# Shaping a nanobody against a DUF3717 protein

Our target is a DUF3717 domain-containing protein from Burkholderiaceae, possibly just one domain of it. The site combines a helical face, including A39, Y42, A43 and V47, with a loop running from S24 to C32.

Target sequence: MPSDTYSISELEIAINYWRERFPSRGDELALCPEASALATLYASMIVHAQQTFSFQEQNGRVRAALDAAYEVLQR

Starting nanobody: QVQLVESGGGLVQPGRSLRLSCAASGYTLSGGFIAWYRQAPGKQRELVASISPDGDTAYADSVKGRFTISRDNGKNTVYLQMNSLKPEDTAVYYCNVLLRDYWGQGTQVTVSS

Numbering runs sequentially along each chain, without an antibody scheme. Every structure and binding outcome here is a model's prediction, with no assay behind it.

At the start, the nanobody's CDR1 follows the target's loop, while CDR2, CDR3 and framework L47 meet the helices. Each mutant is built on the running best and compared with it.

## 1. Y27→K and L98→F

In this mutant, the predicted interaction is strengthened. In CDR1, residue 27 trades packing on target D27 for a hydrogen bond to the target's G26 backbone. In CDR3, F98 keeps leucine's contacts with target A39 and Y42 and adds A43, plausibly covering that nonpolar patch better. We keep both mutations.

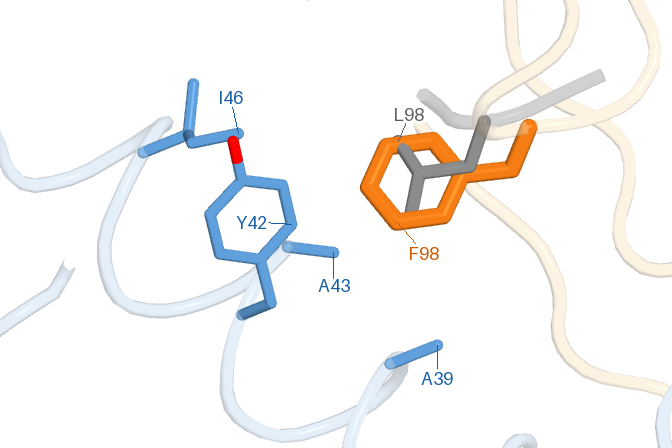
L98→F beside target A39, Y42, A43 and I46, with the old side chain gray, the new one orange and the target blue. Each close-up shows one of several predicted models, with close polar atoms joined by dashes; some don't hold up in repeat predictions, and the text doesn't count them.

## 2. K27→R and D54→Q

The prediction for this pair: probable impairment. R27 keeps the backbone hydrogen bond and adds packing on target D27. In CDR2, residue 54 exchanges a salt bridge with target R61 for a hydrogen bond to target S36, perhaps a poor trade. We drop both.

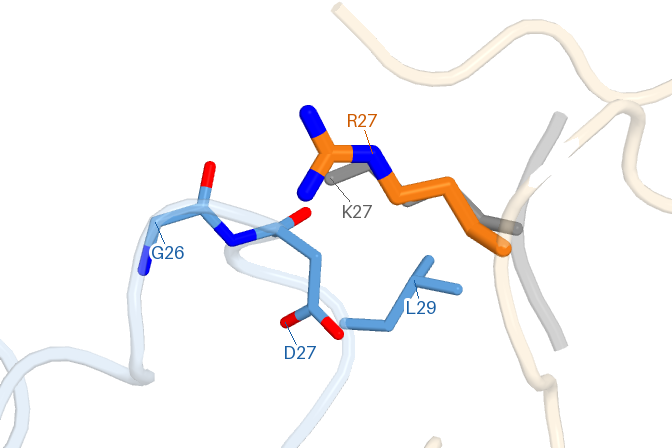
K27→R with target G26, D27 and L29.

## 3. Y59→W and F98→L

Given these mutations, the model expects diminished binding. CDR2 residue 59 only grazes target V47 either way. Restoring leucine at 98 gives up target A43, and our D54 loses its salt bridge. That fits a preference for phenylalanine, though tryptophan may share the blame. F98 stays.

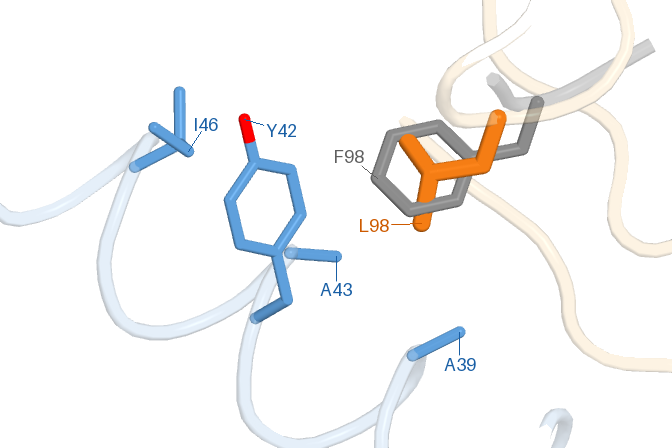
F98→L with target A39, Y42, A43 and I46.

## 4. A58→V and L99→K

Here the modelled interaction grows stronger. In CDR2, the larger V58 extends its packing from target A43 to S44 and V47. In CDR3, K99 still lies against target Y42, while its positive tip forms a salt bridge with target E12. Either could help, and both go forward.

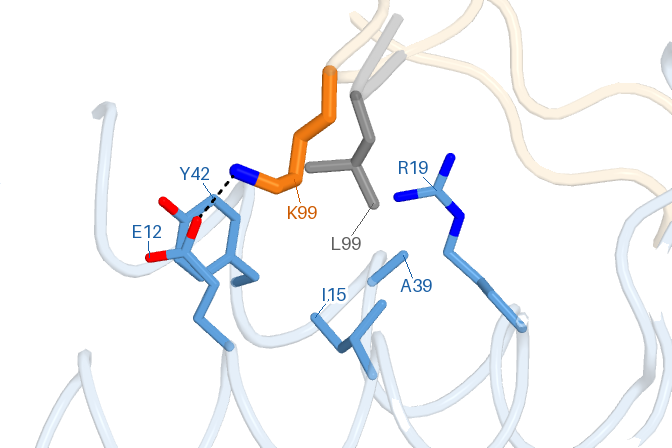
L99→K with target E12, I15, R19, A39 and Y42.

## 5. K27→I and K99→R

The forecast for these two: severe impairment. I27 packs on target D27 and L29, but its side chain cannot hydrogen-bond. R99 loses the E12 bridge, bonding to target N16 and approaching the like-charged target R19. Even with the charge conserved, the partners change. We keep our lysines.

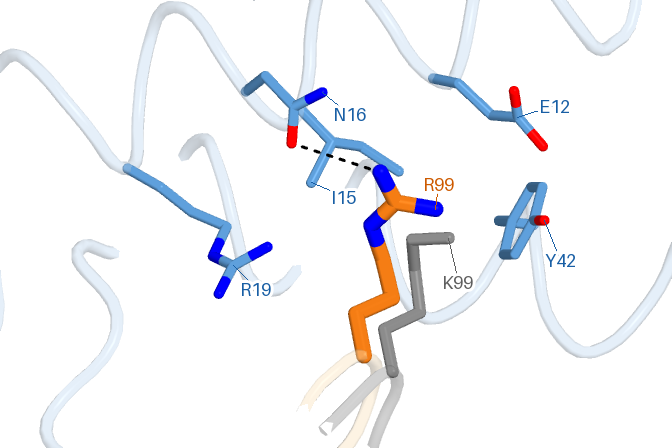
K99→R with target E12, I15, N16, R19 and Y42.

## 6. F98→I

Given F98→I, the model expects greatly diminished binding. Phenylalanine covered target A39, Y42 and A43, but this mutant cannot be placed reliably, so we have no new contacts to read. A branched side chain may substitute poorly for the flat ring. We discard it.

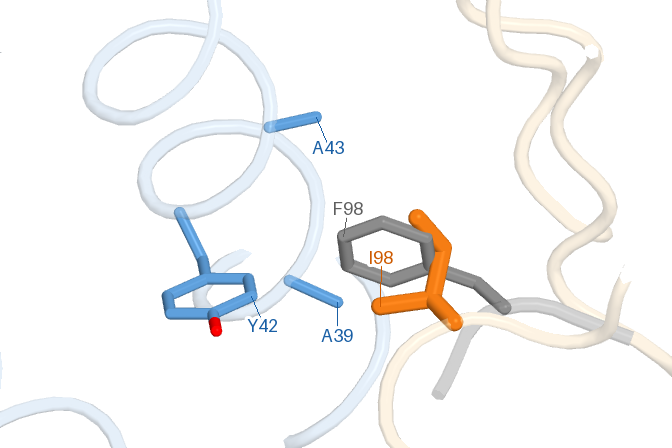
F98→I with target A39, Y42 and A43.

## 7. D54→F and D56→G

In this CDR2 mutant, the predicted interaction is much weakened. D54 formed the salt bridge to target R61, and D56 brushed target T40 and R61. The new binding geometry is uncertain, but removing both acids may leave that arginine without a partner. Neither mutation stays.

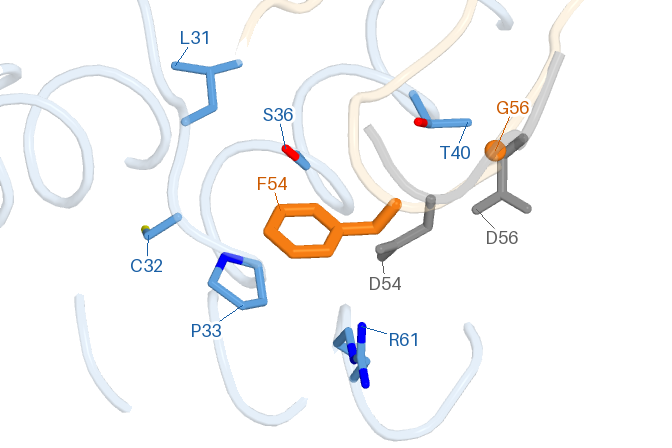
D54→F and D56→G with target L31, C32, P33, S36, T40 and R61.

## 8. F33→R and R100→N

The computed verdict on this pair: probable impairment. In CDR1, R33 keeps target A39 and T40, hydrogen-bonding to the latter, but loses target L31. In CDR3, N100 gives up a faint contact with target E28. A charge may suit the largely nonpolar patch under residue 33 poorly. We drop both.

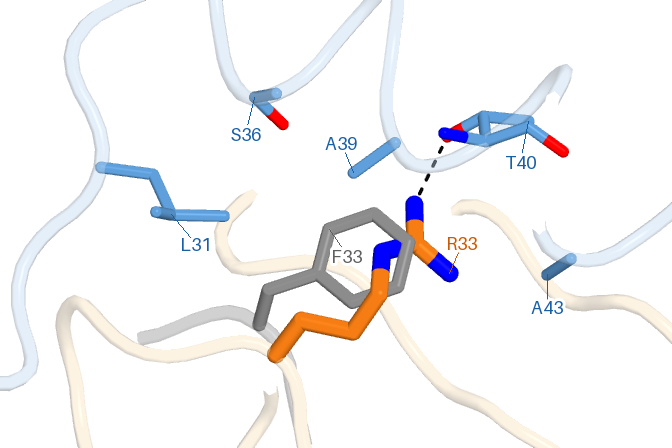
F33→R with target L31, S36, A39, T40 and A43.

## 9. S50→G and Y59→N

With these CDR2 mutations, the model expects weaker binding. Residue 50 loses its light touch on target A43, while 59 still skims target V47. Our V58 loses V47, and our F33 trades target L31 for A43, so the effect may be indirect. The running best stands.

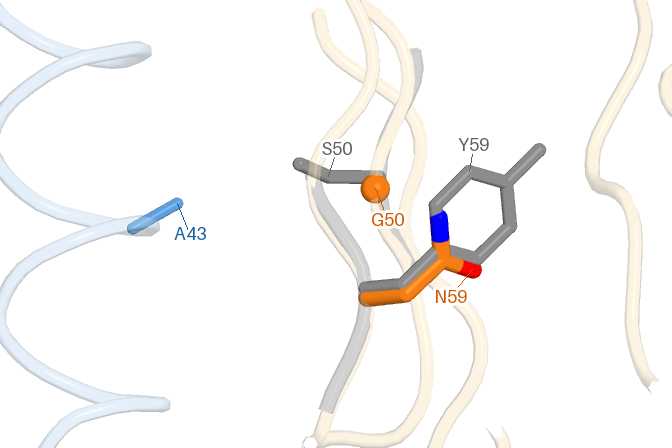
S50→G and Y59→N with target A43.

## 10. F33→W

In the F33→W mutant, the predicted interaction is greatly weakened. Tryptophan keeps target L31 and A39 and exchanges T40 for A43. That modest shift hardly explains the drop, though the bigger ring may fit awkwardly. We keep phenylalanine.

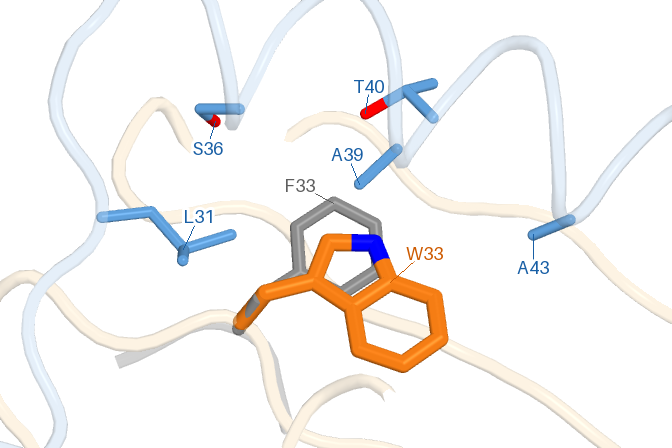
F33→W with target L31, S36, A39, T40 and A43.

## 11. K27→W, P53→Q and F98→Y

The outlook for binding with this trio: a steep predicted decline. W27 swaps a hydrogen bond for packing on target D27 and L29. In CDR2, Q53 keeps target S36 and bonds to the target's L31 backbone, while our G31 loses its own bond there. Y98 gains target I15 and L31 but loses A43. We cannot single out a culprit, and drop all three.

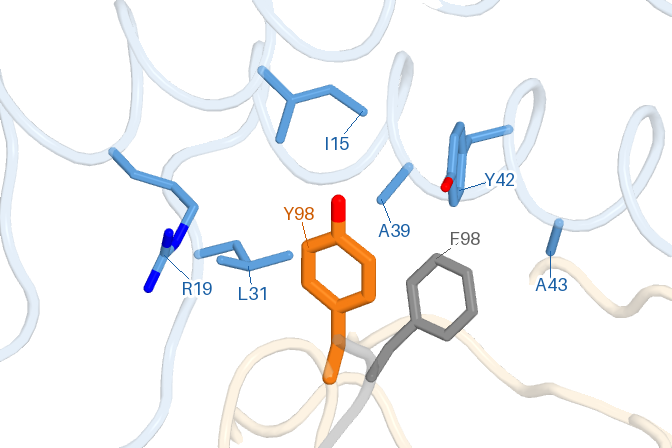
F98→Y with target I15, R19, L31, A39, Y42 and A43.

## 12. D56→N and Y59→W

Given this pair, the model expects far poorer binding. N56 still brushes target T40 but no longer R61, and W59 remains marginal against target V47. Losing a negative charge near R61 may matter, although such faint contacts explain little. Both are discarded.

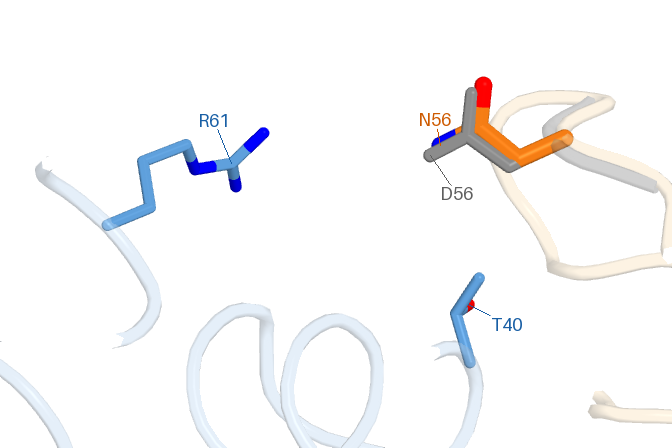
D56→N with target T40 and R61.

## 13. L29→G

With this CDR1 mutation, the modelled interaction weakens. Our L29 packed against the target's own L29, and glycine has no side chain to do so. Our G31 also loses its backbone bond to target L31, suggesting that the leucine helps seat the loop. It stays.

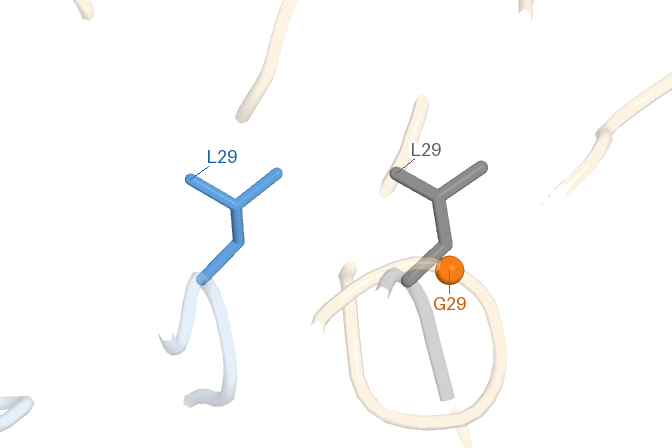
Nanobody L29→G with target L29.

## 14. P53→G

The prediction for P53→G: probable improvement. Proline packed on target S36, which glycine only grazes. The gains come in CDR1, where K27 packs on target D27, and T28 bonds to the D27 backbone and packs on target E28. Extra flexibility may let the nanobody settle better. This becomes the running best.

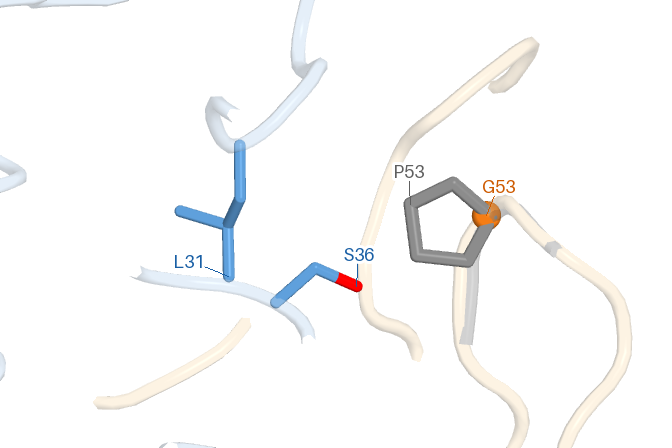
P53→G with target L31 and S36.

## 15. T28→K, G32→A and D54→Y

Given these three, the model expects improved binding. In CDR1, K28 keeps the backbone bonds to target D27 and L29 and lies against the acidic D27 and E28, where a positive charge should be welcome. A32 turns a light touch on target L29 into packing. Y54 gives up the R61 salt bridge to rest on target P33 and S36, so that bridge appears replaceable. All three go forward, sharing the credit.

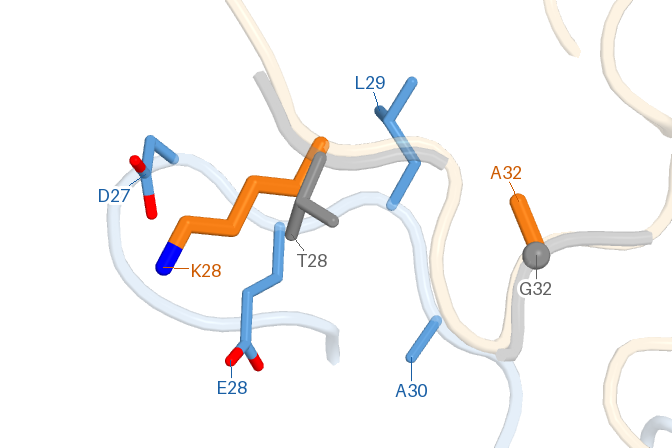
T28→K and G32→A with target D27, E28, L29 and A30.

## 16. K99→Q

In this mutant, the predicted interaction is preserved. By now our K99 packs on target R19 and no longer bridges to E12. Glutamine keeps that packing and adds hydrogen bonds to target N16 and R19, so the charge seems dispensable here. Without a clear gain, lysine stays.

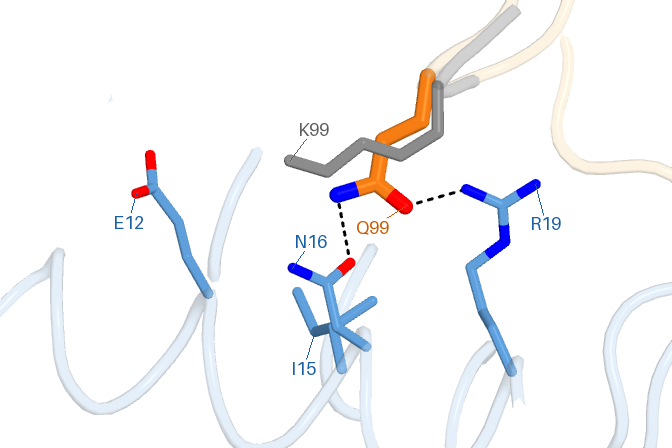
K99→Q with target E12, I15, N16 and R19.

## 17. G31→T

The forecast for G31→T: probably a wash. This CDR1 threonine keeps the backbone bond to target L31 and adds another hydrogen bond there. Our S30 gains contacts, but our F33 loses target A43 and our V97 loses target L29, perhaps cancelling the benefit. We keep glycine.

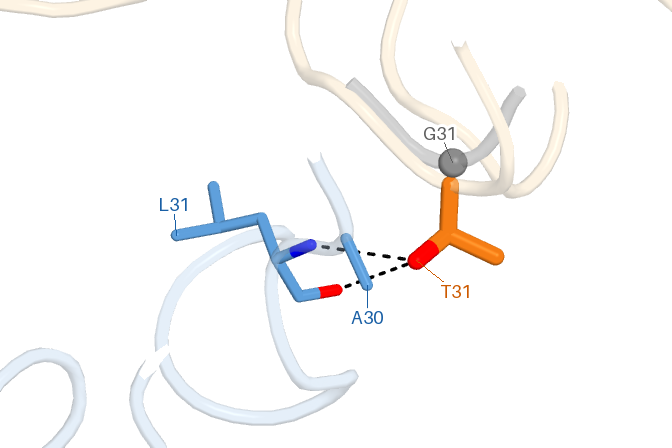
G31→T with target A30 and L31.

## What this target wants

The overall best is mutant 15, carrying Y27→K, T28→K, G32→A, P53→G, D54→Y, A58→V, L98→F and L99→K. It is predicted to bind far better than the starting design, with a confidently modelled interface.

Final nanobody: QVQLVESGGGLVQPGRSLRLSCAASGKKLSGAFIAWYRQAPGKQRELVASISGYGDTVYADSVKGRFTISRDNGKNTVYLQMNSLKPEDTAVYYCNVFKRDYWGQGTQVTVSS

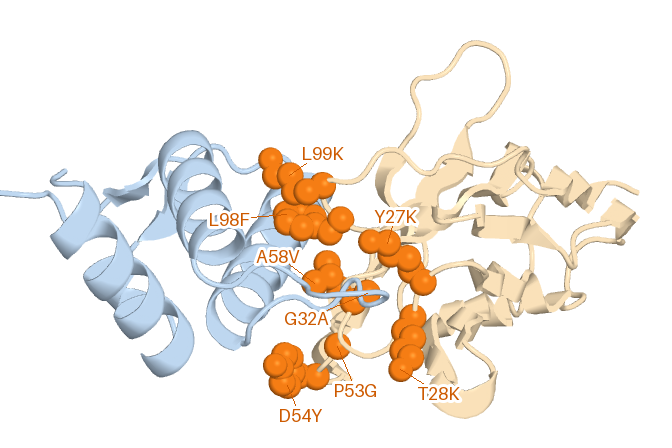
The final complex, with the target pale blue, the nanobody pale orange and side chains that differ from the start as orange spheres.

Along the target's loop, the predictions favor backbone hydrogen bonds from nanobody positions 28 and 31. The best design supports them with lysines at 27 and 28 near the target's acids, leucine at 29 and alanine at 32.

On the helical face, they favor hydrophobic side chains of the right shape: phenylalanines at nanobody positions 33 and 98 over the patch around target A39, with L47 and V58 covering target A43 and V47. In CDR2, they favor glycine at 53, in a design where Y54 packs on target P33 and S36 and D56 now bridges to target R61. Position 99 accepts lysine or glutamine.

The clearest things to avoid are tryptophan at 33, isoleucine at 98 and glycine at 29. Removing the acid at 56 or enlarging residue 59 also looks risky, though we only see those changes alongside other mutations.